Side-chain replacements in an antibody Fv against a DUF4248 protein

The target was the DUF4248 domain-containing protein of Bacteroides stercorirosoris.

Target sequence: MLFHPFSMKKSELALLYFPESTPAVGTNRLMRWVHSCPPLMEELEAAGYHRSQKLLMSRQVSLIIRHLGDP

Starting Fv, numbered sequentially along each chain: VH: EVQLVESGGALVQPGRSLRLSCAASGFTFSDNSMHWVRQAPGKGLEWVSGISEDGSYTGYADSVKGRFTISRDNAKNSLYLQVNSLRAEDTALYYCVKTKTVSVSSGISYPPFDYWGQGTLVTVSS VL: DIVMTQFPLSLPVTPGEPASISCRSSQSVLVMPGINVLDWYLQKPGQSPQLLIYLASNRASGVPDRFSGSGSGTDFTLKISRVEAEDVGVYYCMQSYNGATFGQGTRLEIK

Predicted structure:
């Protein structure tokens, strides 16, 4: 899998969007939003995203925020 | 005391291969991502490759993709770089670099390049 | 990919005076509001590089407060409020937004 020096856990990003949730619940909610947005998924896959990842790279985080809004 | 000791650099002809090693001590090796950064004589710094804590994620600069392979052995506290098909432009001092994760005010973790070894010299010459 | 351009490349300074080094990236390195993946390193003569500033403006442990970083997006600045003899060396900015890329370096010298 692609690695860049900066990375962020999916759960870390999810807790920024859903601060009252548990890491697991928040991650499931965030990824449901992400996976149900075809334009975002196309860009993520072009940026090396795989659904099995636990870590998101800088560009992948930026793409999510661009499509879903600031957390 | 953190120590990173690189070895395996040599004078070699173009097209040959080397295996660079980095022995780590003084910290929990498996908690940190690791990187190789090189510096050609009299030149600036160039990131070469990086590897995540458990080794499941690797990255390479375009200049070395397909020729270099990064790996780690967390049981031996060691980082490796297999450098194949060496070219004159690969001549450099190769640094082993560890990160240390810091937390920023937004609750986000960031792993800057915390500690750099002394380097091992690779010279590629006909 | 992302090109990092430093200016100036050579910076002679009288001790006690301020110094300013600019770094420009070919693309934005802003990941989210307030998070710019831009670090500064110093390589003193004969030494390995050392971290000065991470995420544009955060001083690393042990770095004197005369060093400060600022900027966002594509334009970044490292400032030294009063240059000391021990500050001599080559300063590098680095982006880690997409891969990792260093600037060409700025050589700071005492004149």
């Amino acid at each position: 899998m692609l690695f860049h020096p900066f990375s962020m856990k999916k759960s870390e990003l999810a807790l920024l969007y859903f601060p009252e949730s548990t890491p697991a619940v928040g991650t499931n909610r965030l990824m449901r939003w992400v996976h149900s947005c075809p334009p975002l998924m196309e860009e993520l896959e072009a940026a090396g995203y795989h659904r099995s990842q636990k870590l998101l790279m800088s560009r992948q985080v930026s793409l999510i925020i661009r499509h879903l809004g600031d957390p | 005391e953190v120590q990173l000791v690189e070895s395996g650099g040599a004078l070699v002809q173009p097209g040959r291969s080397l295996r660079l090693s980095c022995a780590a001590s003084g910290f929990t090796f498996s908690d940190n991502s690791m990187h190789w950064v090189r510096q050609a004589p009299g030149k600036g710094l160039e990131w070469v490759s990086g590897i995540s804590e458990d080794g499941s994620y690797t990255g390479y600069a375009d200049s070395v993709k397909g020729r270099f392979t990064i790996s780690r052995d967390n049981a031996k506290n060691s980082l490796y770089l297999q450098v194949n098909s060496l070219r004159a432009e690969d001549t450099a001092l190769y640094y082993c670099v560890k990160t240390k994760t810091v937390s920023v005010s937004s609750g986000i973790s960031y792993p800057p390049f915390d500690y750099w070894g002394q380097g091992t010299l690779v010279t590629v010459s006909s | 990919d992302i090109v990092m351009t430093q200016f100036p490349l050579s910076l002679p300074v009288t001790p006690g005076e301020p110094a300013s080094i600019s770094c420009r990236s070919s693309q934005s390195v802003l990941v989210m509001p307030g998070i710019n993946v831009l670090d500064w390193y110093l390589q003193k003569p004969g030494q390995s590089p050392q971290l000065l500033i991470y995420l544009a403006s955060n001083r690393a442990s042990g770095v004197p407060d005369r060093f400060s970083g600022s900027g966002s997006g594509t334009d970044f600045t490292l400032k030294i409020s009063r240059v000391e003899a021990e500050d001599v060396g080559v300063y590098y900015c680095m982006q880690s937004y997409n891969g990792a890329t260093f600037g060409q370096g700025t050589r700071l010298e005492i004149k």

Binding was never measured; every structure and outcome here came from computational prediction.

The first mutant, VH S56I, showed essentially no change in predicted affinity. This CDR-H2 position only grazed target M1, as either serine or isoleucine. VH W47 gained contact with target P5, but the starting design remained the baseline.

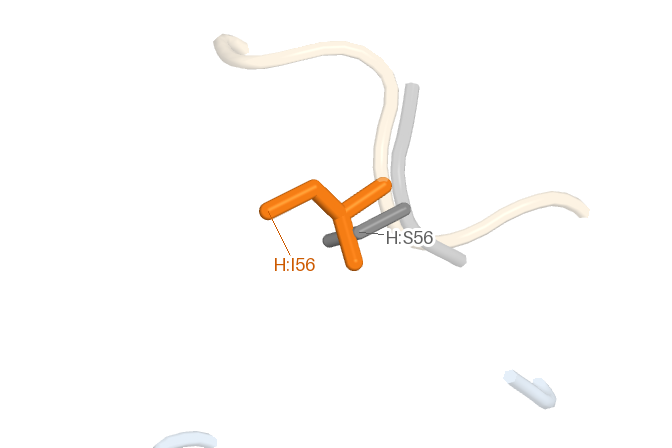
VH S56I, with the old side chain gray and the new one orange; target residues, otherwise blue, are too distant to be drawn. Dashes in these pictures mark polar contacts in a single prediction; the discussion ignores those that don't recur across predictions.

The VH S56D replacement spared modelled affinity and was not kept. Aspartate also just brushed target M1, and VH W47 again met target P5. Position 56 seemed too peripheral for hydrophobicity or charge to matter.

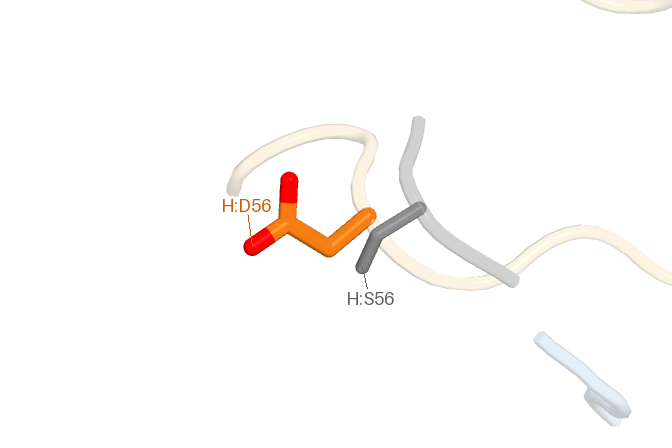
VH S56D, with no target residue near enough to draw.

Modelling suggested that, upon VL N98D, the binder gained affinity. The CDR-L3 asparagine had rested against target H4, whereas aspartate formed a salt bridge with R59 on a target helix. VH Y57 also picked up target L2. Adding a complementary charge with almost no change in size probably explained the gain, and this mutant became the baseline.

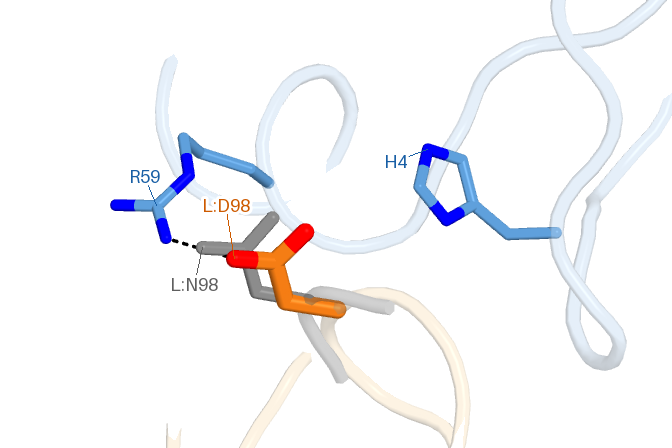
VL N98D with target H4 and R59.

With VL P33I+S96G+Y97L, predicted affinity decreased sharply relative to the baseline. VL P33 had contacted target D70, VL S96 had met target P5, and VL Y97 had lain along target S58 and R59, hydrogen-bonding to S58 and S62. The mutant could not be placed reliably, so contacts offered no explanation and no single replacement could be blamed.

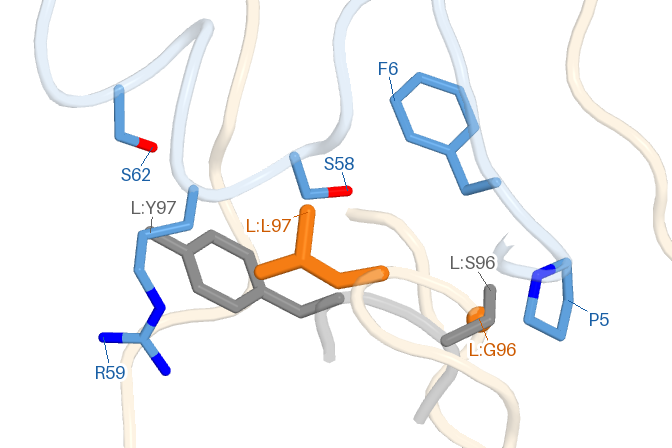
VL S96G+Y97L laid onto the baseline pose, with target P5, F6, S58, R59 and S62.

Under VH P111S, computed affinity held steady. The CDR-H3 proline had skimmed target P5 and F6, and serine skimmed only P5. Some CDR-H2 contacts disappeared at no evident net cost: VH Y57 against target L2, its hydrogen bond to the target K54 backbone, and the backbone bond between VH T58 and target M1. The baseline stayed.

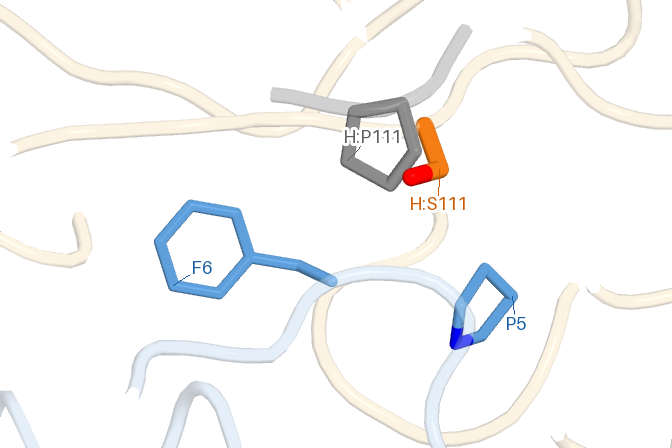
VH P111S with target P5 and F6.

Next to the baseline, VH S33R+S106F + VL P33V was predicted to bind worse. In CDR-H1, VH R33 kept serine's contact with target F3 and added hydrogen bonds to target S7 and the P5 backbone. VH F106 settled against target L16, which serine had hardly reached, and the VH S109 backbone bonded to target E12. However, VL V33 largely let go of target D70, and the same CDR-H2 contacts vanished again. The new bonds may not have repaid the cost of confining a large, charged arginine, though no replacement was isolated.

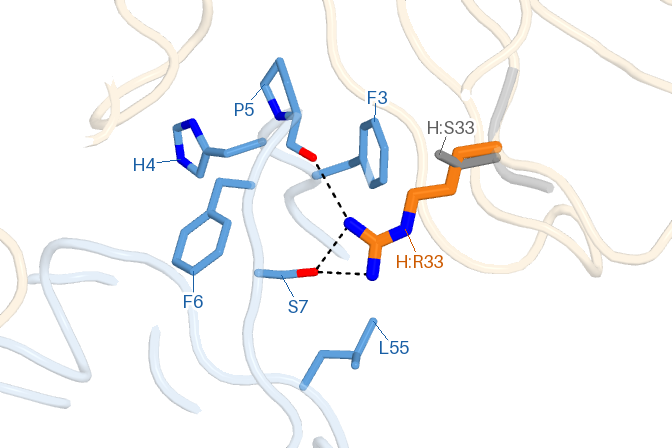
VH S33R with target F3, P5, S7 and neighbours.

VL M32F brought a loss in predicted affinity. The CDR-L1 methionine had nestled among target M8, L16 and I65; phenylalanine kept these and reached V61 too, while VH Y57 lost target L2. The added contact did not help, perhaps because this hydrophobic patch accommodated a flexible chain better than a rigid ring.

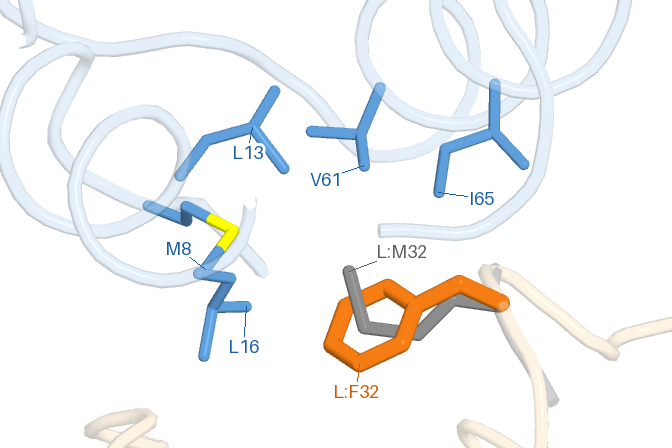
VL M32F with target M8, L13, L16, V61 and I65.

The VH S33Y replacement compromised modelled affinity. Tyrosine touched target F3 as serine had, but F3 traded VH S52 for VH W47, VH Y57 lost target L2, and VH T58 lost its backbone bond to target M1. Bulk here may have displaced the target's N-terminal loop, a reading also compatible with the arginine mutant.

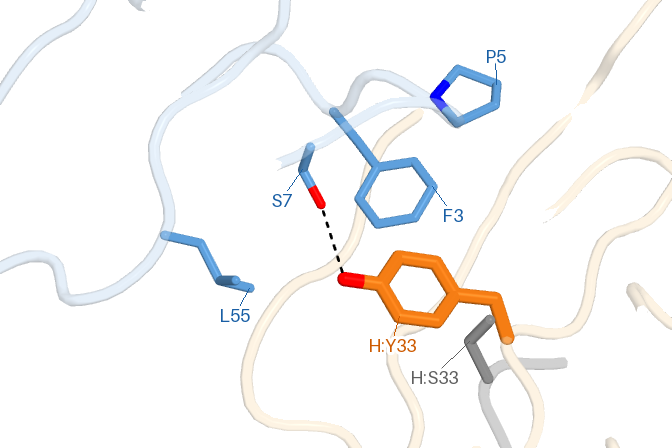
VH S33Y with target F3, P5, S7 and L55.

Modelling suggested that, upon VH Y57R, the binder lost much of its affinity. The CDR-H2 tyrosine had lain against target M1, L2, F3 and L55 and hydrogen-bonded to the K54 backbone. No dependable pose emerged with arginine, whose charge probably suited this nonpolar surface poorly.

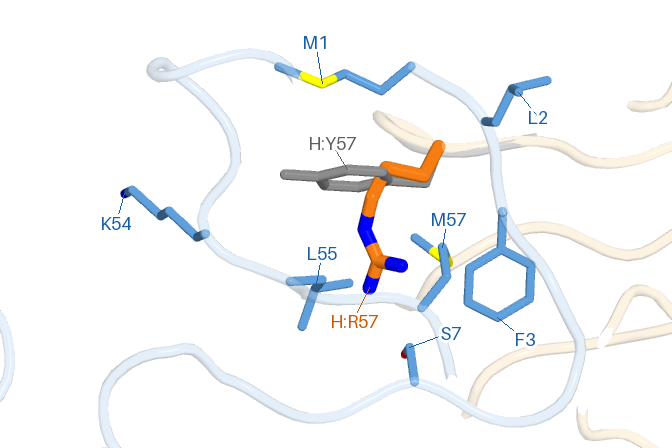
VH Y57R laid onto the baseline pose, with target M1, L2, F3, K54, L55 and neighbours.

With VH I51W+S109F + VL M32Y, expected affinity fell far below the baseline. VH I51 had only brushed target F3, and VH S109 had been at the fringe of target F6, S7 and E12, while VL M32 had occupied the hydrophobic patch. The mutant's placement was uncertain. Crowding by three new aromatics was plausible, and agreed with VL M32F, but their shares could not be separated.

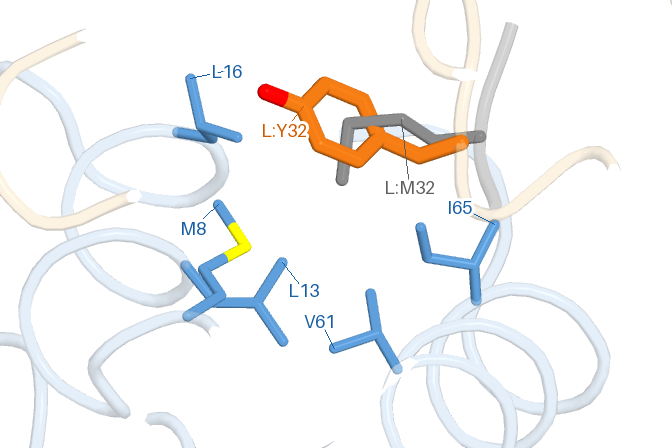
VL M32Y with target M8, L13, L16, V61 and I65.

Under VH I108F, predicted affinity stayed about level. This CDR-H3 position kept target F6 and M8 and exchanged L16 for E12, while VH Y57 lost target L2 and its bond to K54. Either hydrophobic side chain apparently served, and the baseline kept isoleucine.

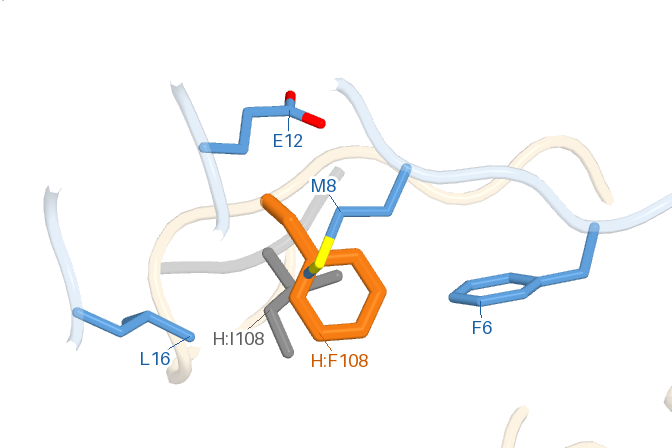
VH I108F with target F6, M8, E12 and L16.

Compared with the baseline, VH H35V+Y57W + VL S96L was modelled to bind worse. VH H35 had contacted target F3 and P5, VL S96 had also met P5, and VH Y57 had covered the target's N-terminus. Resizing all three may have spoiled the fit around that loop, but without a trustworthy pose the cause remained open.

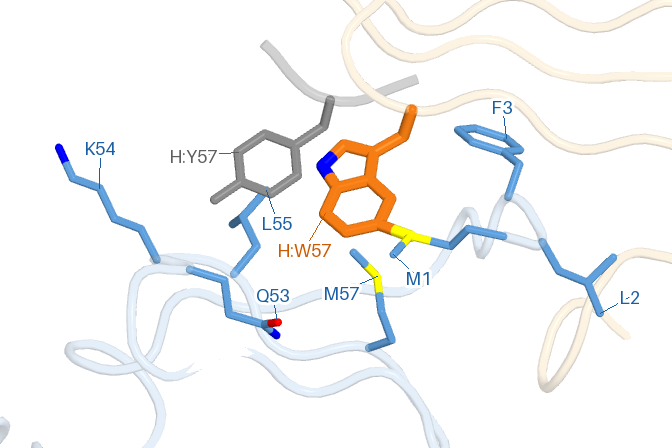
VH Y57W with target M1, L2, F3, K54, L55 and neighbours.

VH P111S + VL L30M+Y97F gave a gain in predicted affinity and became the baseline. VH S111 now formed a backbone-to-backbone hydrogen bond with target P5; unlike proline, serine has an amide hydrogen to donate. VL M30, like leucine, hardly reached target S62. VL F97 gave up tyrosine's hydrogen bonds but lay against target S58, R59 and S62. VH Y110 closed onto target P5 and VL D98 onto target R59, while the CDR-H2 contacts lost with VH P111S alone were lost again. Since that replacement had been neutral by itself, the gain seemed to need one or both VL replacements, with or without its help.

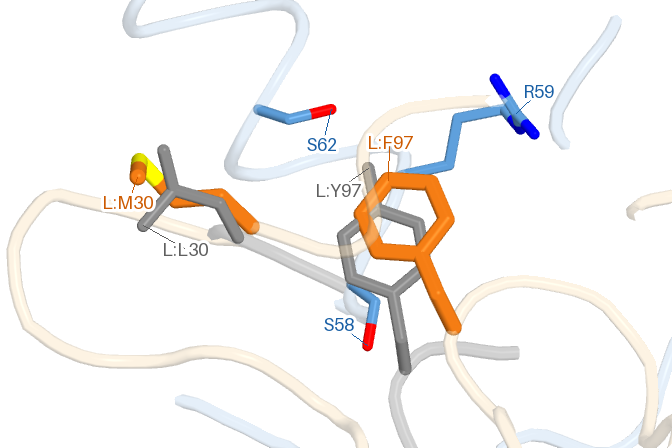
VL L30M+Y97F with target S58, R59 and S62.

The VH Y57T + VL F97N+D98N replacements weakened computed affinity. VH T57 still touched target M1. VL N97 hydrogen-bonded to target S58 but lacked the ring's packing along the helix. VL N98 stayed against target R59 with a hydrogen bond in place of the salt bridge, and VL Q27 lost its own bond to R59. Neutral hydrogen bonds seemed a poor substitute for the ring and the charge, consistent with VL N98D, although VH Y57T may also have contributed.

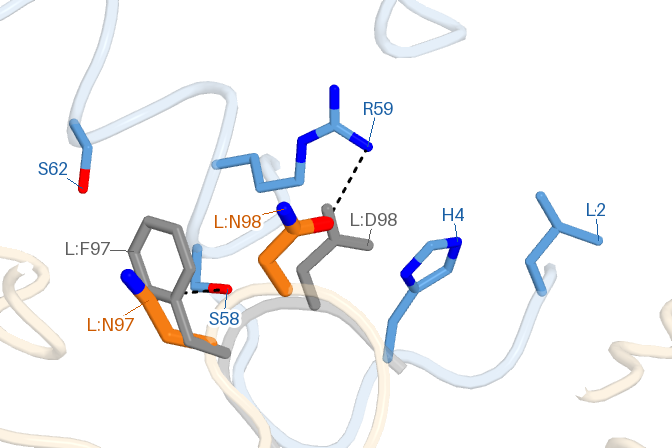
VL F97N+D98N with target L2, H4, S58, R59 and S62.

Modelling suggested that, upon VH S106E, the binder gained affinity, and the replacement was kept. The CDR-H3 serine had scarcely reached target E12, whereas glutamate rested against it. Greater reach may have helped, but both residues are acidic, so this contact did not readily explain the gain.

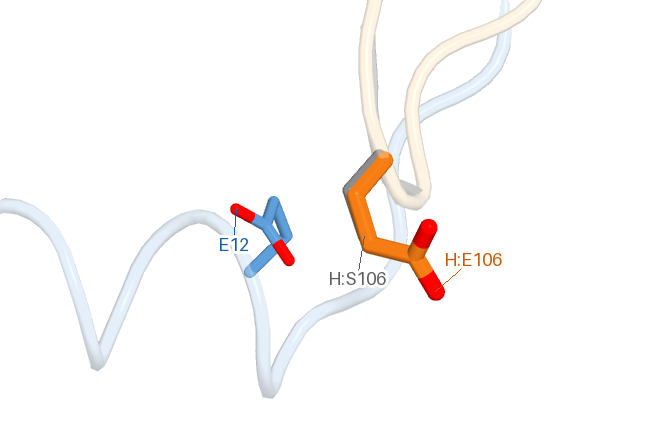
VH S106E with target E12.

The best design overall carried VH S106E+P111S + VL L30M+Y97F+N98D. It was predicted to bind far better than the start, with moderate confidence in the modelled interface.

Final Fv: VH: EVQLVESGGALVQPGRSLRLSCAASGFTFSDNSMHWVRQAPGKGLEWVSGISEDGSYTGYADSVKGRFTISRDNAKNSLYLQVNSLRAEDTALYYCVKTKTVSVSEGISYSPFDYWGQGTLVTVSS VL: DIVMTQFPLSLPVTPGEPASISCRSSQSVMVMPGINVLDWYLQKPGQSPQLLIYLASNRASGVPDRFSGSGSGTDFTLKISRVEAEDVGVYYCMQSFDGATFGQGTRLEIK

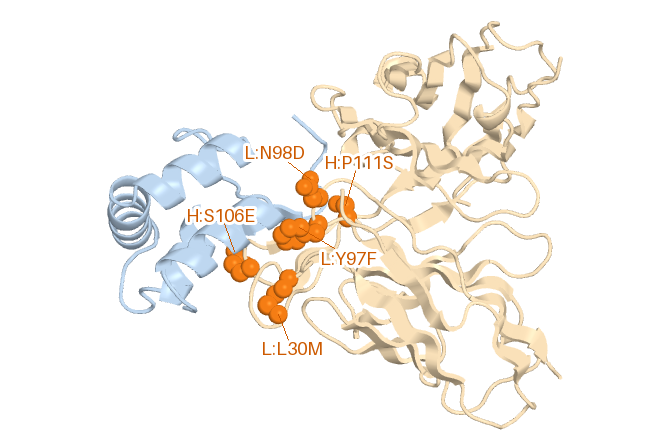
The final complex, with the target pale blue, the binder pale orange and the side chains that differ from the start as orange spheres.

The predictions favored a binder that held both the target's N-terminal stretch and its helix around R59. CDR-H3 ran along that stretch, with VH G107, S109 and S111 making backbone hydrogen bonds to target K9, S7 and P5, respectively, and glutamate was preferred to serine at VH 106. Hydrophobic side chains at VH 108 and 110 and VL 31, 32 and 35 covered target F6 and M8, while VH H35 and Y57 met target F3 and M1. At the helix, the favored pair was an aromatic ring at VL 97 and an aspartate at VL 98 to match target R59.

The replacements to avoid, by these predictions, were bulky residues at VH 33, aromatics in place of the flexible VL M32, arginine at VH 57, and combinations that removed the VL 97 ring or the VL 98 charge. Extra contacts from a larger side chain did not by themselves mean better predicted binding.